# Fitting an antibody to a patch of hydrocarbon and acid

How can one protein cover a greasy patch while also satisfying the acidic groups around it? Nonpolar side chains favor close burial, whereas carboxylates give up water reluctantly and need charges or hydrogen bonds in return. A bacterial protein, the putative iron-only hydrogenase system regulator, poses this problem to an antibody Fv. Nothing here is measured: the structures and all changes in binding are a model's predictions.

The target sequence: MNNRIGVVGIVIEDSQQVDKINDILHVHAGVIAGRMGIPHPNGRDVNVISIVVDGTTDDIGSLTGKLGVLNGVSVKSALSKKTY

The starting design: VH: EVQLVESGGGLVQPGGSLRLSCVASGFTFSSYGMNWVRQAPGKGLEWLSYIKDDGSIIYYADSVKGRFTISRDNAKNSMYLQMNSLRAEDTAVYYCVRRGYVKNSSRPIRTLDSWGQGTLVTVSS VL: DIVMTQSPLSLPVTPGEPASISCRSSQSLLFLGHNFLDWYLQKPGQSPQLLIYLASNRASGVPDRFSGSGSGTDFTLKISRVEAEDVGVYYCMQDLKGRTFGQGTRLEIK

Residues are numbered sequentially along each chain, not by an antibody convention, and binder residues are marked heavy or light.

At the start, light F31 lies against target I12, V18, I21 and N22, while light L32, H34 and F36 cover the strands around target P39 and N47. Heavy K52, heavy R99 and light K97 form salt bridges with target E13, D45 and D19, respectively.

## The target's strands and the neighboring helix

What does light H34→F do, trading a polar ring for a nonpolar one? The variant is predicted to bind about as well as the starting design, so the edit is not kept. The histidine hydrogen bonds to the backbone of target G37 and rests on target P39. Phenylalanine cannot make that bond, but this variant has no reliable placement on the target, so whether anything compensates is unclear.

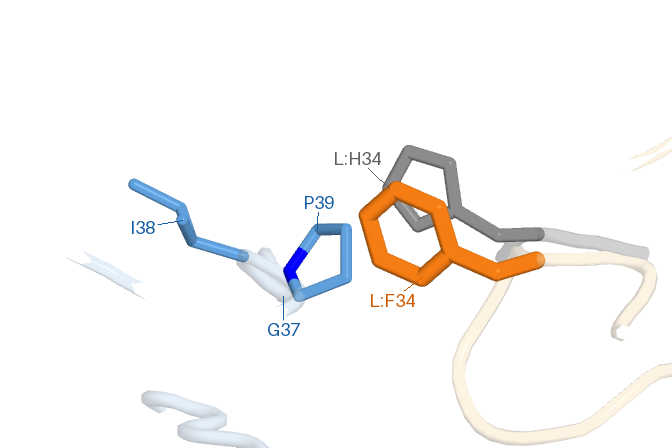
Light H34→F beside target G37, I38 and P39, with the old side chain in gray, the new one in orange and target residues in blue. Here and below, any dashes link polar atoms that lie close in one sampled model; the text goes by what most predictions agree on, which may be fewer bonds.

How do two new aromatic rings, heavy R107→Y and light L96→F, fare together? They are predicted to bind worse, and the starting design stands. Heavy R107 donates a hydrogen bond to the backbone of target P39. Light L96 touches target V18 and bonds to target S15 through its backbone. The new contacts are uncertain; losing the arginine's bond or crowding the helix could each be responsible.

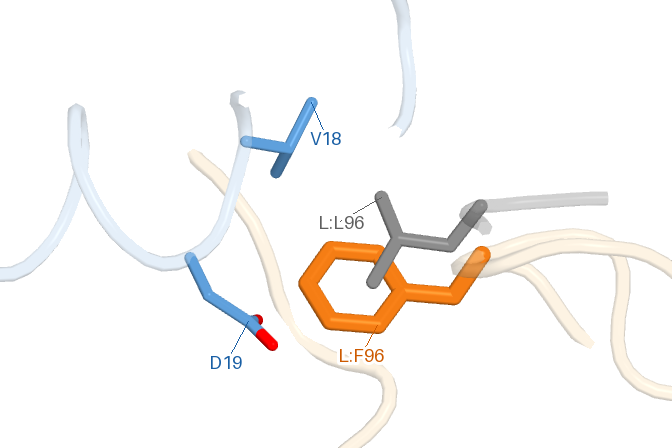
Light L96→F near target V18 and D19.

What about light L32→N with light L96→V? This variant is predicted to bind more weakly and is dropped. Light L32 lies against target G37, N47 and I49, where an asparagine might be buried without enough polar partners. Valine, shorter than leucine, might reach target V18 less well. With paired edits and no dependable structure, both ideas remain guesses.

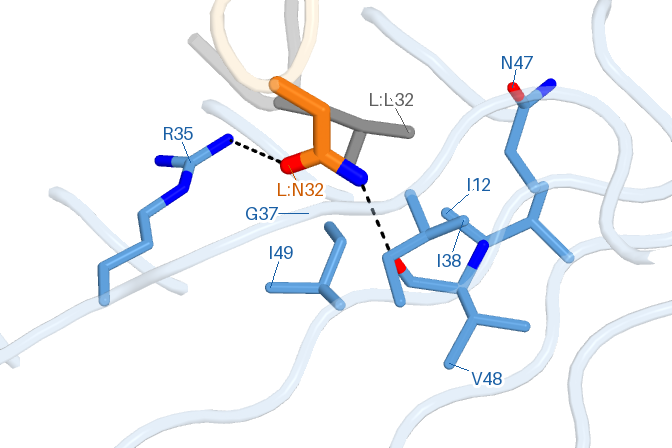
Light L32→N among target G37, N47, I49 and their neighbors.

Does it matter if only a methyl branch moves, as in light L32→I? The variant is predicted to bind far more tightly and becomes the best design so far. Isoleucine keeps the contacts with target G37, N47 and I49 and also reaches target P39. Since the two side chains are nonpolar isomers, the gain probably comes from shape, with a branch nearer the backbone sitting more comfortably against these strands.

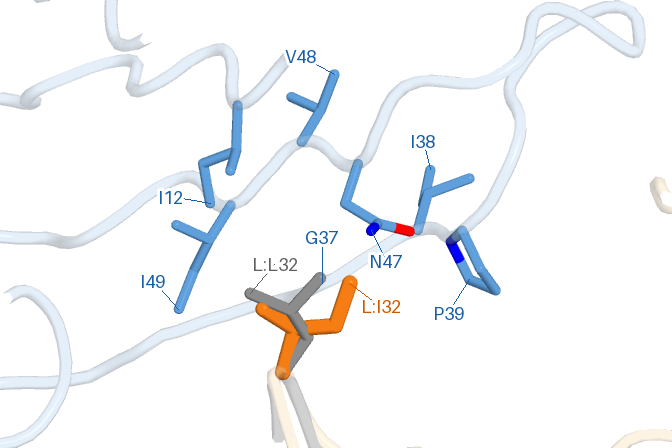
Light L32→I against target G37, P39, N47 and I49.

With isoleucine in place, what follows from heavy Y101→N and light I32→A? The variant is predicted to bind about equally well, and neither edit is carried forward. Heavy Y101 rests against target G43, which asparagine only grazes. Alanine keeps just target I49 among the isoleucine's partners, while light F31 gains contact with that residue and light K97 loses target V18.

This tempers the previous lesson, because reaching target P39 from light position 32 seems dispensable. Relief from an awkward leucine may matter more, although the accompanying heavy edit could mask a cost of alanine.

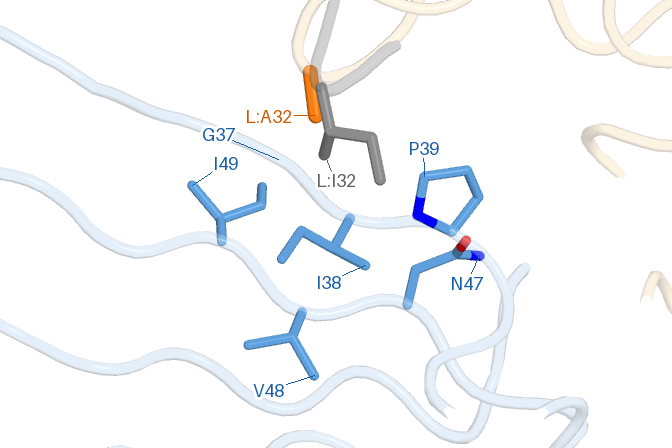
Light I32→A facing target G37, P39, N47 and I49.

## The heavy CDR-H3 loop and its light chain neighbors

What happens when heavy S106→E accompanies light H34→F? The pair is predicted to bind better, and both edits join light I32 in the best design so far. Heavy position 106 has no lasting target contact as either serine or glutamate. Light F34 gives up the bond to target G37 but stays on target P39, which heavy I109 now touches too.

A more nonpolar enclosure plausibly suits the proline ring. Yet light H34→F alone makes little difference in the starting design, so the gain may depend on the glutamate, on light I32 or on the combination.

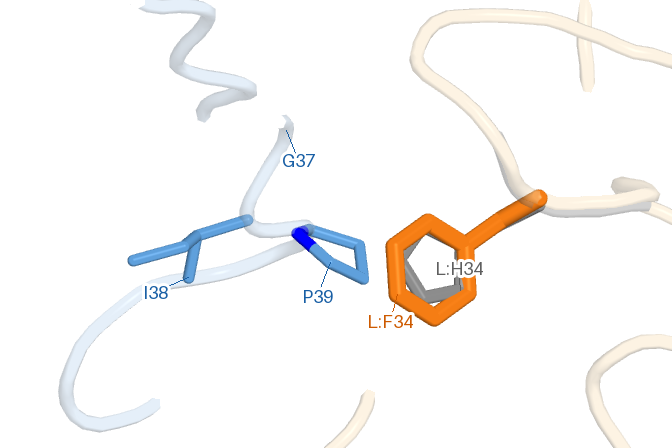
Light H34→F alongside target G37, I38 and P39.

How does this design respond to heavy I109→V and light L96→D? It is predicted to bind far worse, so both edits are discarded. Heavy I109 touches target P39 and H40, and light L96 touches target V18. The variant cannot be placed with confidence. Valine removes a little nonpolar surface, and aspartate would put a charge beside target V18 and near acidic target D19. The latter looks chemically harsher, but the effects are not separated.

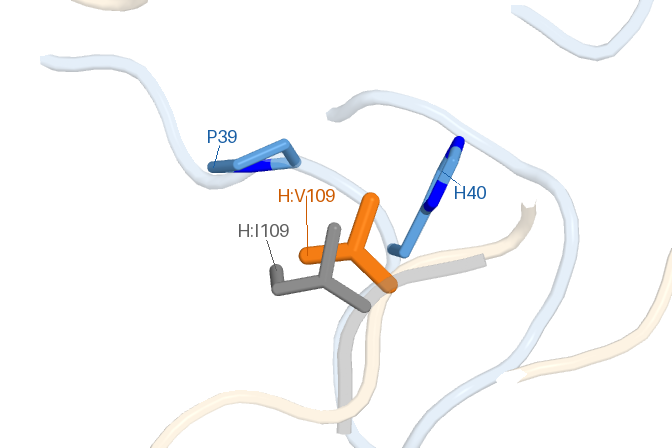
Heavy I109→V next to target P39 and H40.

## The acidic rim and the helix face

Does the kind of positive charge matter in heavy K52→R? Predicted binding is essentially unchanged, and the lysine stays. Both side chains form a salt bridge with target E13, which suggests that either cation can serve this glutamate.

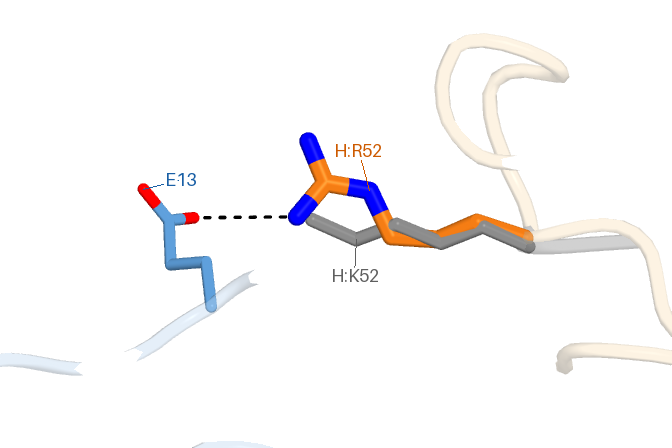
Heavy K52→R opposite target E13.

What comes of heavy Y50→L together with light F31→Y? The variant is predicted to bind much more weakly and is set aside. Heavy Y50 hydrogen bonds to target D45, which a leucine side chain cannot do. Light F31 nestles among target I12, V18, I21 and N22, where an added hydroxyl may lack room or a partner. The modelled complex is unreliable, and either edit could account for the loss.

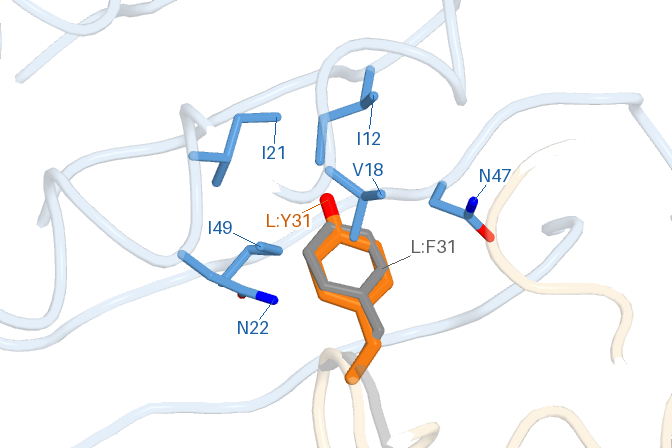
Light F31→Y amid target I12, V18, I21 and N22.

## Around the target's proline and loop

Suppose a ring is removed at one position and added at another, through light F36→M and light L54→F: what then? This combination is predicted to bind far worse and is not retained. Light F36 contacts target P39 and N47, while light L54 only brushes the proline. Aromatic faces often pair well with proline, so flexible methionine may be a poor substitute. The new phenylalanine could also crowd the site, and no trustworthy structure settles the matter.

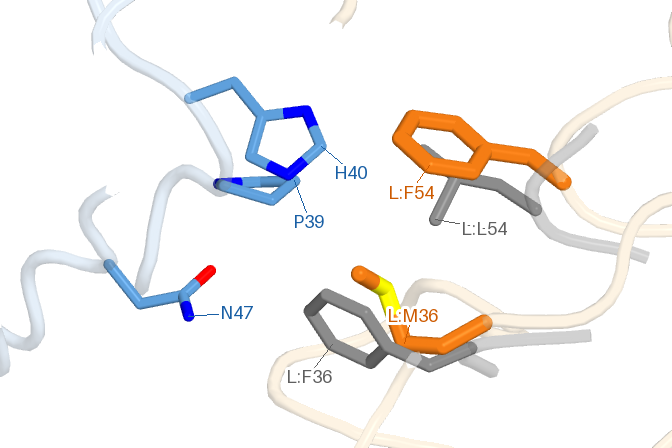
Light F36→M and light L54→F around target P39, H40 and N47.

How do two aliphatic replacements, heavy R110→I and light F36→L, compare with the best design so far? They are predicted to bind far more weakly, and neither stays. Heavy R110 lies along target H40 and D45, bonds to that histidine through its own backbone, and hydrogen bonds to the backbone of target G43. Isoleucine lacks its reach, charge and side-chain donors, while leucine removes the ring beside target P39. The resulting geometry is unresolved, so both losses are suspects.

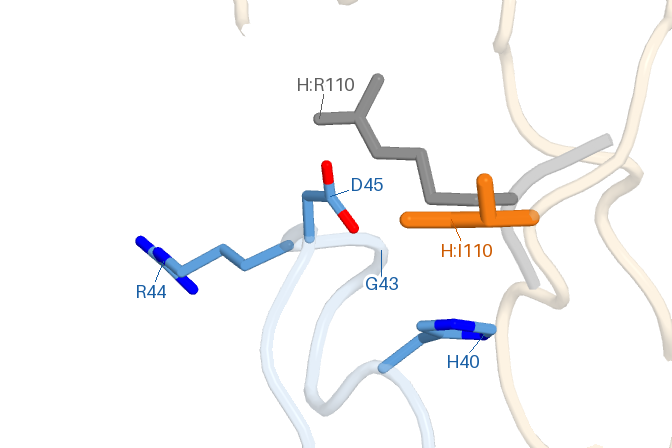
Heavy R110→I by target H40, G43, R44 and D45.

## The edges of the binding surface

What is the effect of removing a hydroxyl with heavy Y32→F? The variant is predicted to bind much as before, and tyrosine is retained. Neither ring makes a persistent target contact, so the hydroxyl probably has little to do at the interface.

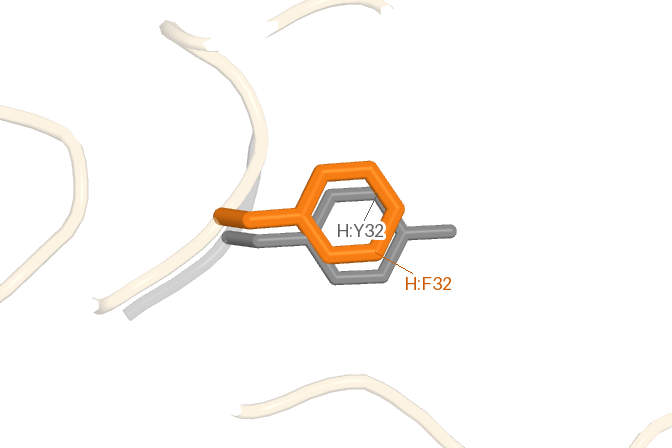
Heavy Y32→F, with no target residue near enough to draw.

And if heavy R107→Y is paired with light F36→N? The result is predicted to bind much worse, leaving the best design so far unchanged. Heavy R107 by now only skims target P39, whereas light F36 sits against target P39 and N47. The replacements cannot be located reliably. All three variants that replace light F36 suffer large predicted losses, which points to its ring, though each carries another edit. Heavy R107→Y likewise appears in an earlier weakened variant.

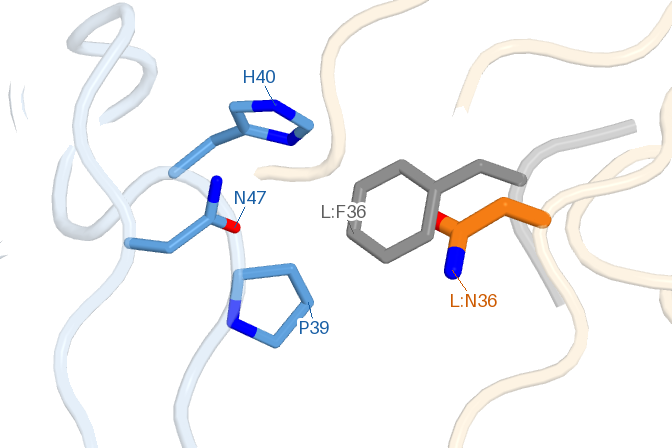
Light F36→N near target P39, H40 and N47.

What does heavy K52→R do in company with heavy T111→V? This variant is predicted to bind more tightly, and both edits enter the best design so far. Arginine preserves the salt bridge to target E13, and heavy position 111 has no sustained target contact before or after. Because the arginine alone makes little difference on the same background, the valine seems to be the deciding change, by itself or together with it. The contacts do not explain why; replacing a hydroxyl with a methyl might help settle the CDR-H3 loop.

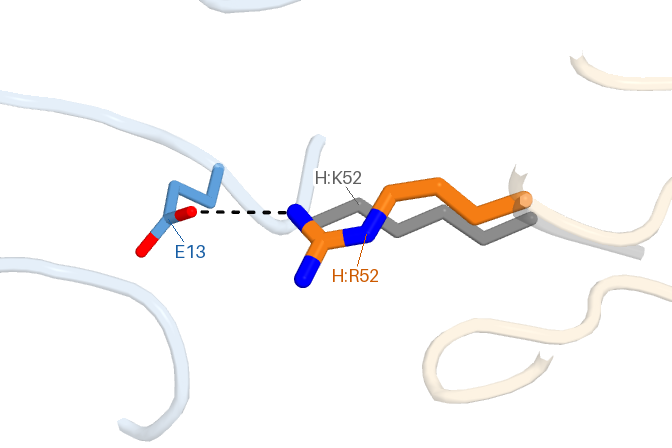
Heavy K52→R beside target E13.

Do the slightly larger side chains of heavy G55→S and light A59→V change anything? The variant is predicted to bind about the same, and the edits are left behind. Neither position holds a contact with the target in either form, consistent with the small effect.

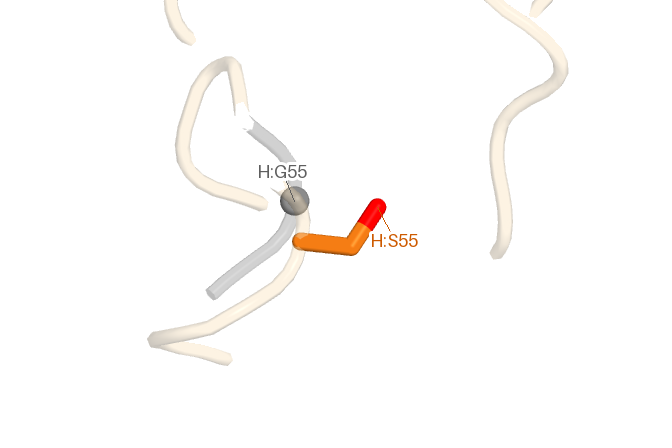
Heavy G55→S, with no target residue within drawing distance.

What if heavy G55→S comes with heavy S105→A instead? Predicted binding again stays level, and neither edit is adopted. The old and new residues all lack stable target contacts. Elsewhere, heavy P108 loses touch with target N42, apparently at little cost.

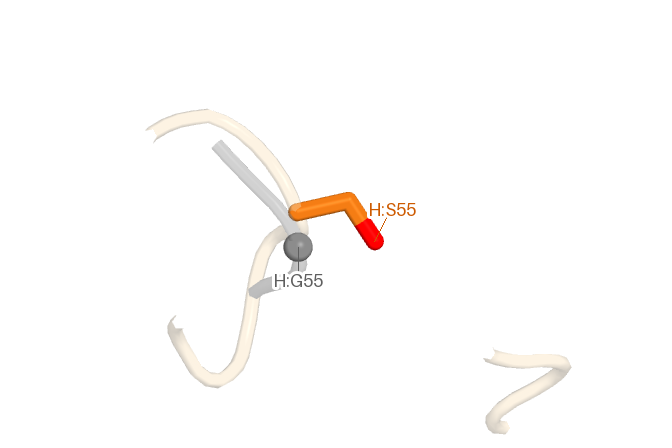
Heavy G55→S, shown without target residues because none lies close enough.

## The interface as a whole

The overall best design carries light L32→I and H34→F with heavy K52→R, S106→E and T111→V. It is predicted to bind far more tightly than the start, and its interface is modelled with confidence.

Its sequence: VH: EVQLVESGGGLVQPGGSLRLSCVASGFTFSSYGMNWVRQAPGKGLEWLSYIRDDGSIIYYADSVKGRFTISRDNAKNSMYLQMNSLRAEDTAVYYCVRRGYVKNSERPIRVLDSWGQGTLVTVSS VL: DIVMTQSPLSLPVTPGEPASISCRSSQSLLFIGFNFLDWYLQKPGQSPQLLIYLASNRASGVPDRFSGSGSGTDFTLKISRVEAEDVGVYYCMQDLKGRTFGQGTRLEIK

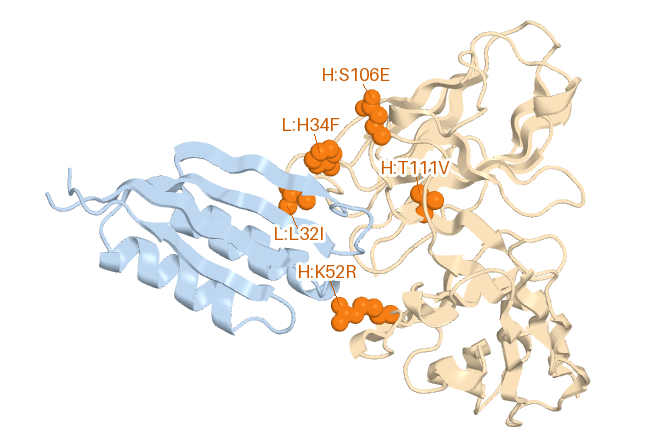
The whole final complex, with the target in pale blue, the binder in pale orange and side chains that differ from the start as orange spheres.

So what does this target want? The predictions favor a closely fitted nonpolar center: light F31 against target I12, V18 and I21, light L96 on target V18, and light F34, light F36 and heavy I109 around target P39. At light position 32, isoleucine over leucine is the clearest single preference, although alanine appears tolerated.

Around that center, they favor keeping partners for the acids: lysine or arginine at heavy position 52 for target E13, heavy Y59 for target D14, heavy Y50 and R99 for target D45, and light Q27 and K97 for target D19. Heavy R110 supplies a long, hydrogen-bonding side chain along the target's loop, and valine at heavy position 111 seems to help indirectly.

The warnings come from paired edits and are therefore less certain. The predictions argue against removing the ring of light F36, adding polarity at light positions 31, 32 or 96, and replacing heavy Y50 or R110 with plain hydrocarbon.